The target is a fungal Arf-GAP domain-containing protein, possibly just one domain of it. The binding site combines a helical surface with neighboring loops, and the binder is a nanobody.

Target sequence: MSINKIATERNQRTLLELVAQPGNDVCADCKSRNPRWASYSLGIFICMNCASIHRKMGTHISKVKSLTMDTWSKEQVEVMKSTGNVKSNAHFNPDETKHPPPTNMIDQERDSDLEKFIRLAYTPRSQIPV

Starting nanobody: QVQLQQSGGGLVQAGGSLRLSCAASGRSFRFGYAGWFRQAPGKEREFVGGINLVGGSTTYADSVRGRFTISRDDAKATVYLQMNSLKPEDTAVYYCATRQLLERSRDPSGYSIWGQGTQVTVSS

Folding the sequences together gives this model.
């Protein structure tokens, strides 16, 4: 077994252990269960639908991979180990009661609302309230 | 617009200590990573260290490891660089910078917002 194959299998096992932990086992954005994707640039585990939205926004906002179908580097795994949904949500969206995620993402208009939510959570604001 | 305001530099004798501050405008520190860089006269800007602003993990250049410590105060939206056991070769303008993504970068081009710079001078 090659060194690259051993490292790839170890990295995948680590990610699957991380995503099973409480807080990581629901999508960071829409809260649907059993996320199988992640944004390693934001430190979150997300569902396929939210991952698709993250991809549309561009890599300057979010970089996403499948936990099982993509190859993860050691550095990318270490980001996920040191962060996770609870810490990342607290950092980027500290008051979910005032900025709640949209919960119904079955058509284009709801995808647009979720995209707006995601952009508000993960991009710097250009203006400070007076 | 988010701005980074630096403070805390100055003149210190070798072996001394200084603490640099880098405060973000506004109430939240929504960037993924903060880095400290320095530039001595006639040299390129070099990475000193940085901090993952979500998880809190830190990274340091070999030349400062064990002497410099990066910390943060989320309530003040401020990142600190504590510099101990200072040497004359630490003399430089020190810059803080932020990037949106959590991935660290040792390359200045990976950072989008920069502080104004703070002079640190270490006399022998």
């Amino acid at each position: 077994m090659s060194i690259n194959k051993i490292a790839t299998e170890r990295n995948q096992r680590t990610l699957l252990e991380l995503v099973a932990q409480p807080g990581n086992d629901v999508c960071a954005d829409c809260k649907s269960r059993n996320p199988r994707w992640a944004s390693y640039s934001l430190g979150i585990f997300i569902c396929m639908n939210c991952a698709s939205i993250h991809r549309k926004m561009g890599t300057h906002i979010s970089k996403v991979k499948s936990l099982t179908m993509d190859t993860w580097s050691k550095e990318q795994v270490e980001v996920m180990k040191s962060t996770g949904n609870v810490k990342s949500n607290a950092h980027f969206n500290p008051d979910e009661t005032k900025h709640p995620p949209p919960t119904n993402m079955i058509d284009q208009e709801r995808d647009s609302d979720l995209e707006k939510f995601i952009r508000l959570a993960y991009t710097p604001r250009s203006q400070i309230p007076v | 617009q988010v701005q980074l305001q630096q403070s805390g530099g100055g003149l210190v004798q070798a072996g001394g200590s200084l603490r640099l501050s880098c405060a973000a405008s506004g109430r939240s520190f929504r960037f993924g990573y903060a880095g400290w860089f320095r530039q001595a006269p006639g040299k390129e800007r070099e990475f000193v260290g940085g901090i993952n602003l979500v998880g809190g993990s830190t990274t340091y250049a070999d030349s400062v490891r064990g002497r410099f410590t990066i910390s943060r105060d989320d309530a003040k939206a401020t990142v600190y660089l504590q510099m101990n056991s200072l040497k004359p070769e630490d003399t430089a303008v020190y810059y803080c910078a932020t990037r949106q993504l959590l991935e660290r970068s040792r390359d200045p081009s990976g950072y989008s917002i920069w502080g104004q710079g703070t002079q640190v001078t270490v006399s022998s």

Numbering runs sequentially along each chain, without an antibody scheme. Initially, the binder's CDR1 and CDR2 meet the helical stretch from target T83 to F92, while CDR3 lies around target S41, L42 and K63. Every structure and outcome here is a model's computed picture of the interface, with nothing measured at the bench. Each mutant changes the binder and is compared with the incumbent, the best design so far.

What does G26A do in CDR1?

Result: Predicted affinity is about the same. Neither glycine nor alanine keeps steady contact with the target here, and the starting design stays the incumbent.

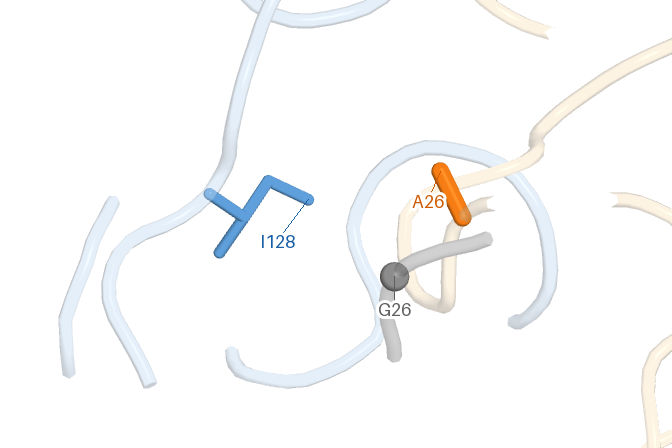
G26A is shown with target I128, with the old side chain gray, the new one orange and the target blue. In every panel, a dashed line is a polar contact in that particular model; the text counts only contacts that most of the models share.

How does L102R fare in CDR3?

Result: It is strongly disfavored by the calculation. Leucine rests against target S41, L42 and V79, its backbone hydrogen-bonded to that of S41. The mutant has no reliable placement, plausibly because this largely nonpolar patch cannot accommodate a charge.

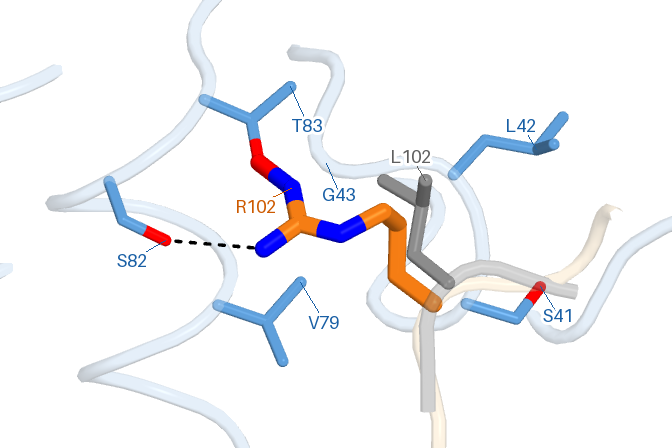
L102R is shown with target S41, L42, G43, V79, S82 and T83.

What follows from F31L in CDR1?

Result: The calculation has no real preference. The hydrogen bond to target H91 uses the binder's backbone and survives. Binder V54 loses target S88 and F92, while binder N52 gains a hydrogen bond to target T83, perhaps compensating.

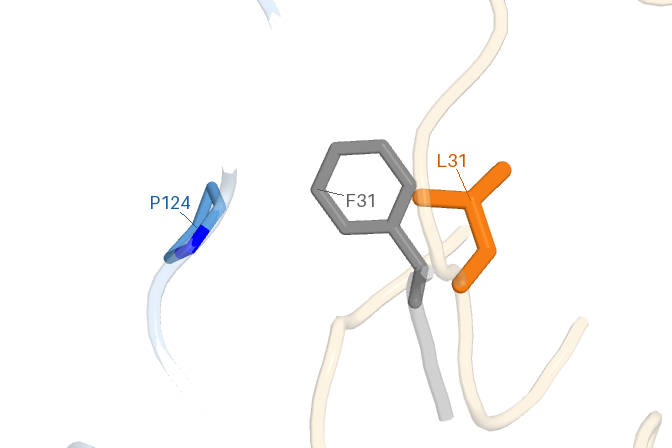
F31L is shown with target P124.

What about L101R in CDR3?

Result: Predicted binding hardly changes. Arginine retains leucine's contacts with target S41, I61 and K63, adds H60 and hydrogen-bonds to the T59 backbone. However, it brings positive charge near K63, whose salt bridge to binder E103 disappears. Gains and losses may cancel.

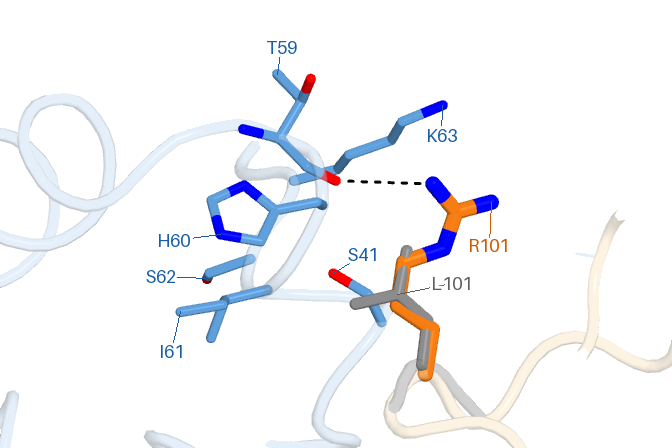
L101R is shown with target S41 and T59 through K63.

How does CDR2 respond to G55K?

Result: The mutation is predicted to weaken binding. Glycine only grazes target S82, T83 and K87, whereas lysine leans on S82 and forms a salt bridge with E78. But the pose shifts: binder V54 loses target T83 and K87, and binder F31 trades its hydrogen bond to target H91 for packing contacts. The rearrangement seems to cost more than the salt bridge returns.

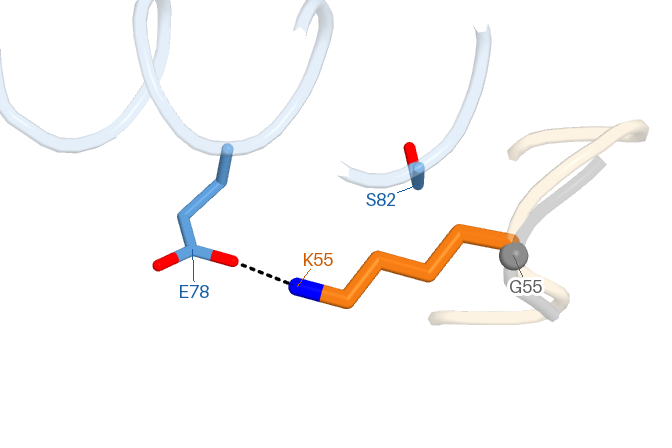
G55K is shown with target E78 and S82, the old binder overlaid on the new pose.

What does L102V do?

Result: It roughly ties the incumbent in silico. Valine keeps the backbone bond to target S41 and contact with L42, touching F92 instead of V79. Set beside arginine, this suggests that nonpolar character matters more here than exact shape.

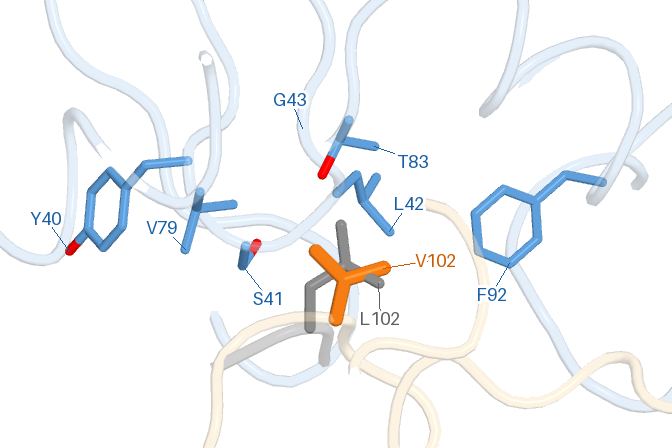
L102V is shown with target Y40 through G43, V79, T83 and F92.

How does G26M compare?

Result: Predicted affinity is essentially unchanged. Where glycine has no steady partner, methionine merely brushes target I128, so the position appears peripheral.

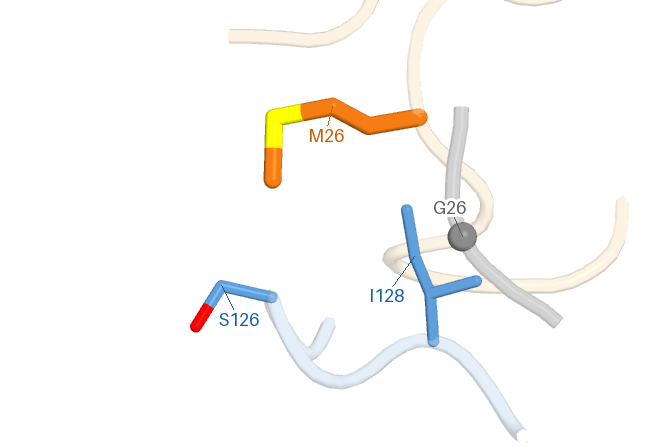
G26M is shown with target S126 and I128.

What happens with L101V?

Result: This mutant underperforms in silico. Leucine lies against target S41, I61 and K63, but with valine no dependable pose emerges. Branching next to the backbone may restrict the loop's shape.

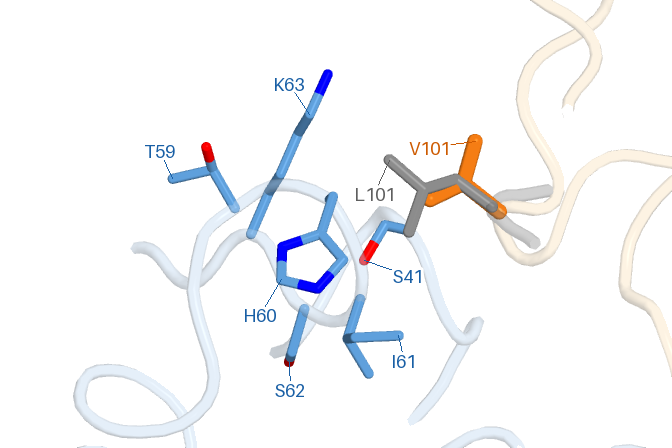
L101V is shown with target S41 and T59 through K63.

What does E103I bring to CDR3?

Result: Predicted affinity is lower. Glutamate touches target Y40 and pairs with K63, while the mutant's placement is uncertain. Isoleucine may suit these polar surroundings poorly. The salt bridge alone is a doubtful explanation, since L101R loses it without net cost.

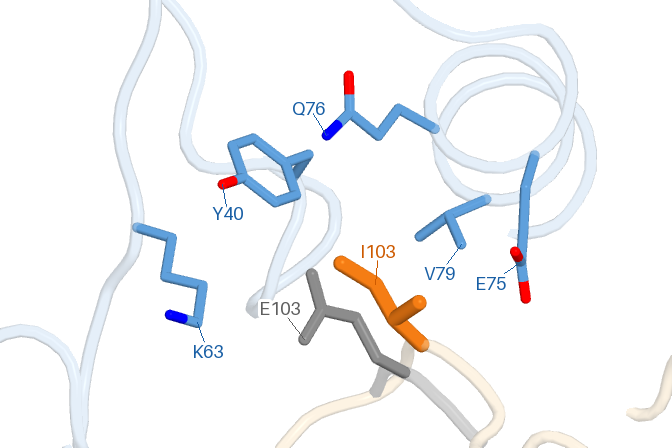
E103I is shown with target Y40, K63, E75, Q76 and V79.

What comes of L101G?

Result: It is neither favored nor disfavored by the calculation. Leucine's contacts dwindle to a faint touch on target S41, while binder Q100 takes up target I61. Bulk therefore seems dispensable in this pose, which points to shape as valine's problem.

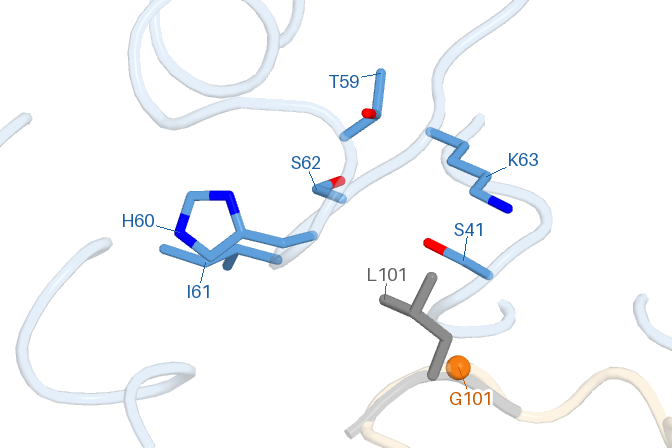
L101G is shown with target S41 and T59 through K63.

How does V54D fare in CDR2?

Result: It is predicted to weaken binding sharply. Valine nestles among target T83, K87, S88, H91 and F92, whereas aspartate yields no convincing complex. Stripping water from a carboxylate is probably too costly here, even with K87 nearby.

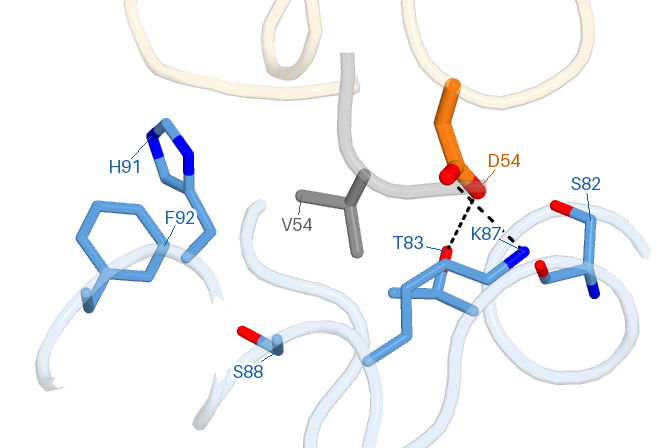
V54D is shown with target S82, T83, K87, S88, H91 and F92.

What about G55A?

Result: It is favored by the calculation and becomes the incumbent. Alanine turns a glancing contact with target S82 into steady packing, and the pose shifts. Binder L101 takes over from L102 as backbone partner of target S41 and reaches target L42. Binder Q100 leaves target Y122 and P124 for S41. A methyl group apparently fits where lysine is awkward, with effects reaching another loop.

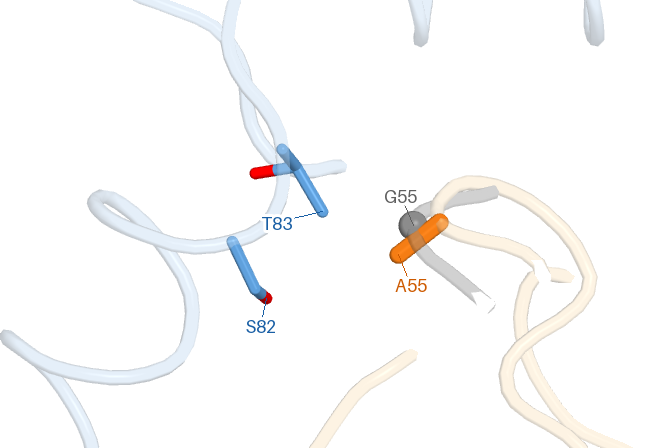
G55A is shown with target S82 and T83.

With A55 carried forward, what does L101I do?

Result: Predicted affinity falls. Leucine now holds the backbone bond to target S41 and contacts L42 and V79. Isoleucine instead touches S41 and I61, and the pose shifts, returning that bond to binder L102. As with valine, branching near the backbone may be responsible.

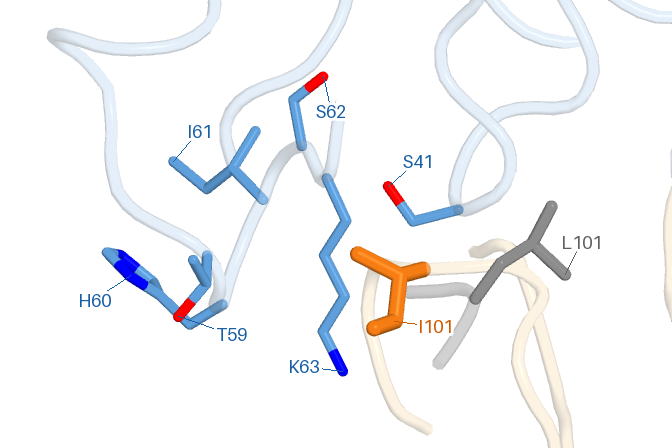
L101I is shown with target S41 and T59 through K63, the old binder overlaid on the new pose.

How does CDR2 respond to L53R?

Result: The mutant underperforms badly in silico. The leucine backbone hydrogen-bonds to target H91, and with arginine the binder cannot be placed reliably. A backbone contact does not by itself explain this sensitivity to the side chain.

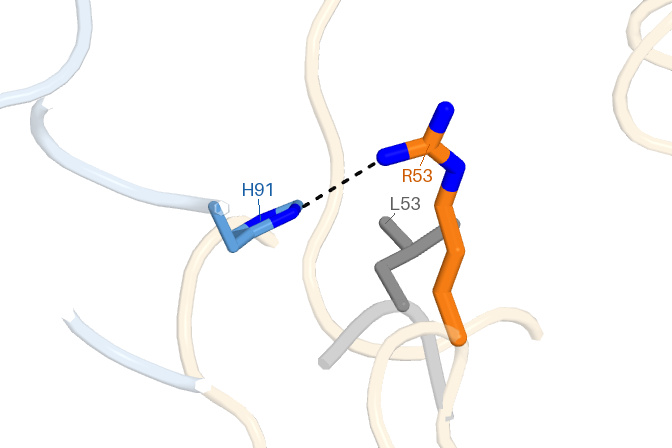
L53R is shown with target H91.

What follows from G32Y in CDR1?

Result: Predicted affinity is far lower. Glycine just skims target F92, and tyrosine leaves the pose unresolved. The ring may lack room, or the loop may need glycine's flexibility.

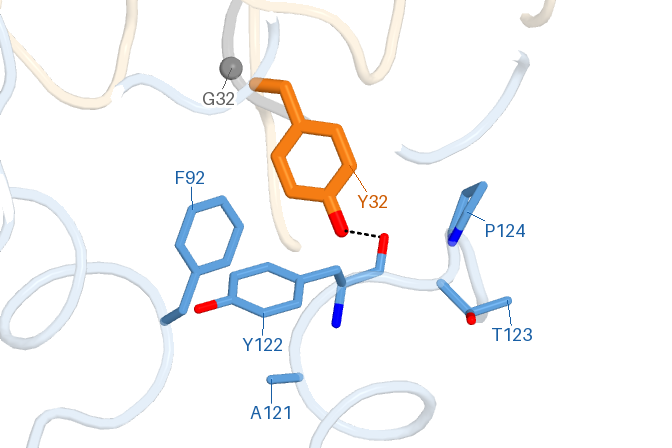
G32Y is shown with target F92 and A121 through P124.

How does A55L compare?

Result: The calculation disfavors it. Both residues touch target S82, but with leucine, binder V54 loses target T83 and S88, and binder L101 loses target L42. Like lysine, this larger side chain seems to unseat its neighbor.

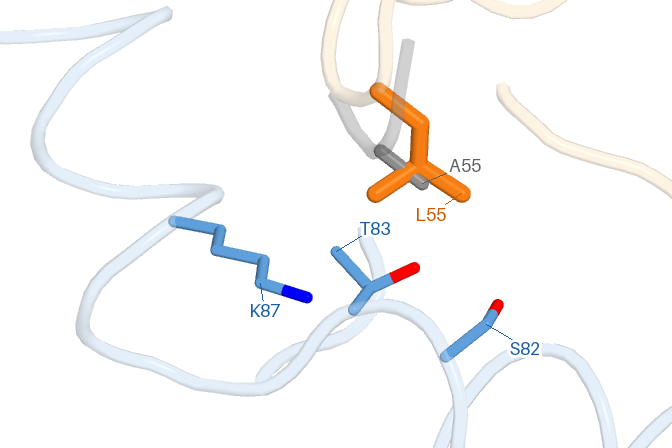
A55L is shown with target S82, T83 and K87.

What happens with R30W in CDR1?

Result: It is predicted to strengthen binding and becomes the incumbent. Arginine hydrogen-bonds to the backbones of target F92, L120 and A121 and touches P124, but sits near the positively charged R125. Tryptophan instead bonds through its own backbone to target H91. Binder F29 gains target F92, Y122 and T123, while binder F31 loses P124 and binder V54 loses F92. The benefit may come from relieved repulsion and a better-seated F29, since the indole itself shows no steady packing against the target.

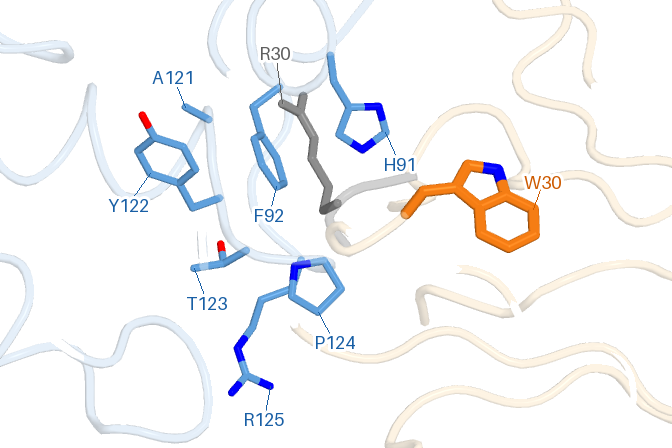
R30W is shown with target H91, F92 and A121 through R125.

The best design overall carries G55A and R30W. It far outperforms the start in silico, though its interface is predicted with only moderate confidence.

Final nanobody: QVQLQQSGGGLVQAGGSLRLSCAASGRSFWFGYAGWFRQAPGKEREFVGGINLVAGSTTYADSVRGRFTISRDDAKATVYLQMNSLKPEDTAVYYCATRQLLERSRDPSGYSIWGQGTQVTVSS

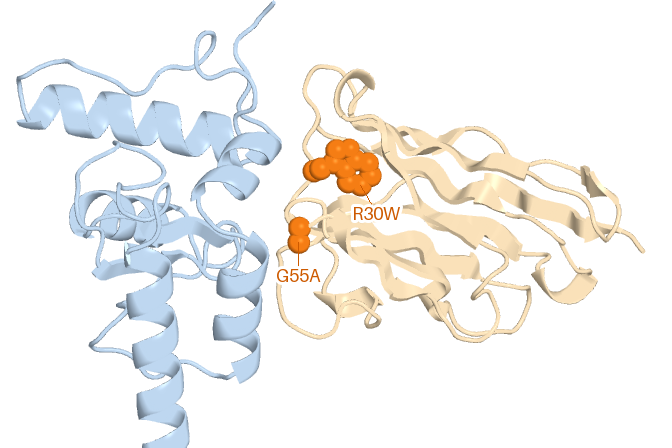
The final complex is shown with the target pale blue, the binder pale orange and side chains that differ from the start as orange spheres.

What, then, does this target want from a binder? Along its helical surface, the predictions favor compact nonpolar side chains: binder V54 among target T83, K87, S88 and H91, and A55 against target S82. Target H91 also meets binder L53 and the backbones of binder W30 and F31. Tryptophan is favored over arginine at binder position 30, with the aromatic F29 covering target F92 and Y122 through P124.

In CDR3, the favored arrangement has leucine at 101, backbone-bonded to target S41 and resting on L42 and V79. The binder's polar Q100 hydrogen-bonds to target S41 and the T59 to I61 backbone, while binder L102 lies against target E75.

The predictions argue against arginine at binder position 53, aspartate at 54, tyrosine at 32, large side chains at 55, and valine or isoleucine at 101. Arginine at 102 and isoleucine at 103 are also disfavored, though they are tested only in the starting design, before CDR3 rearranges.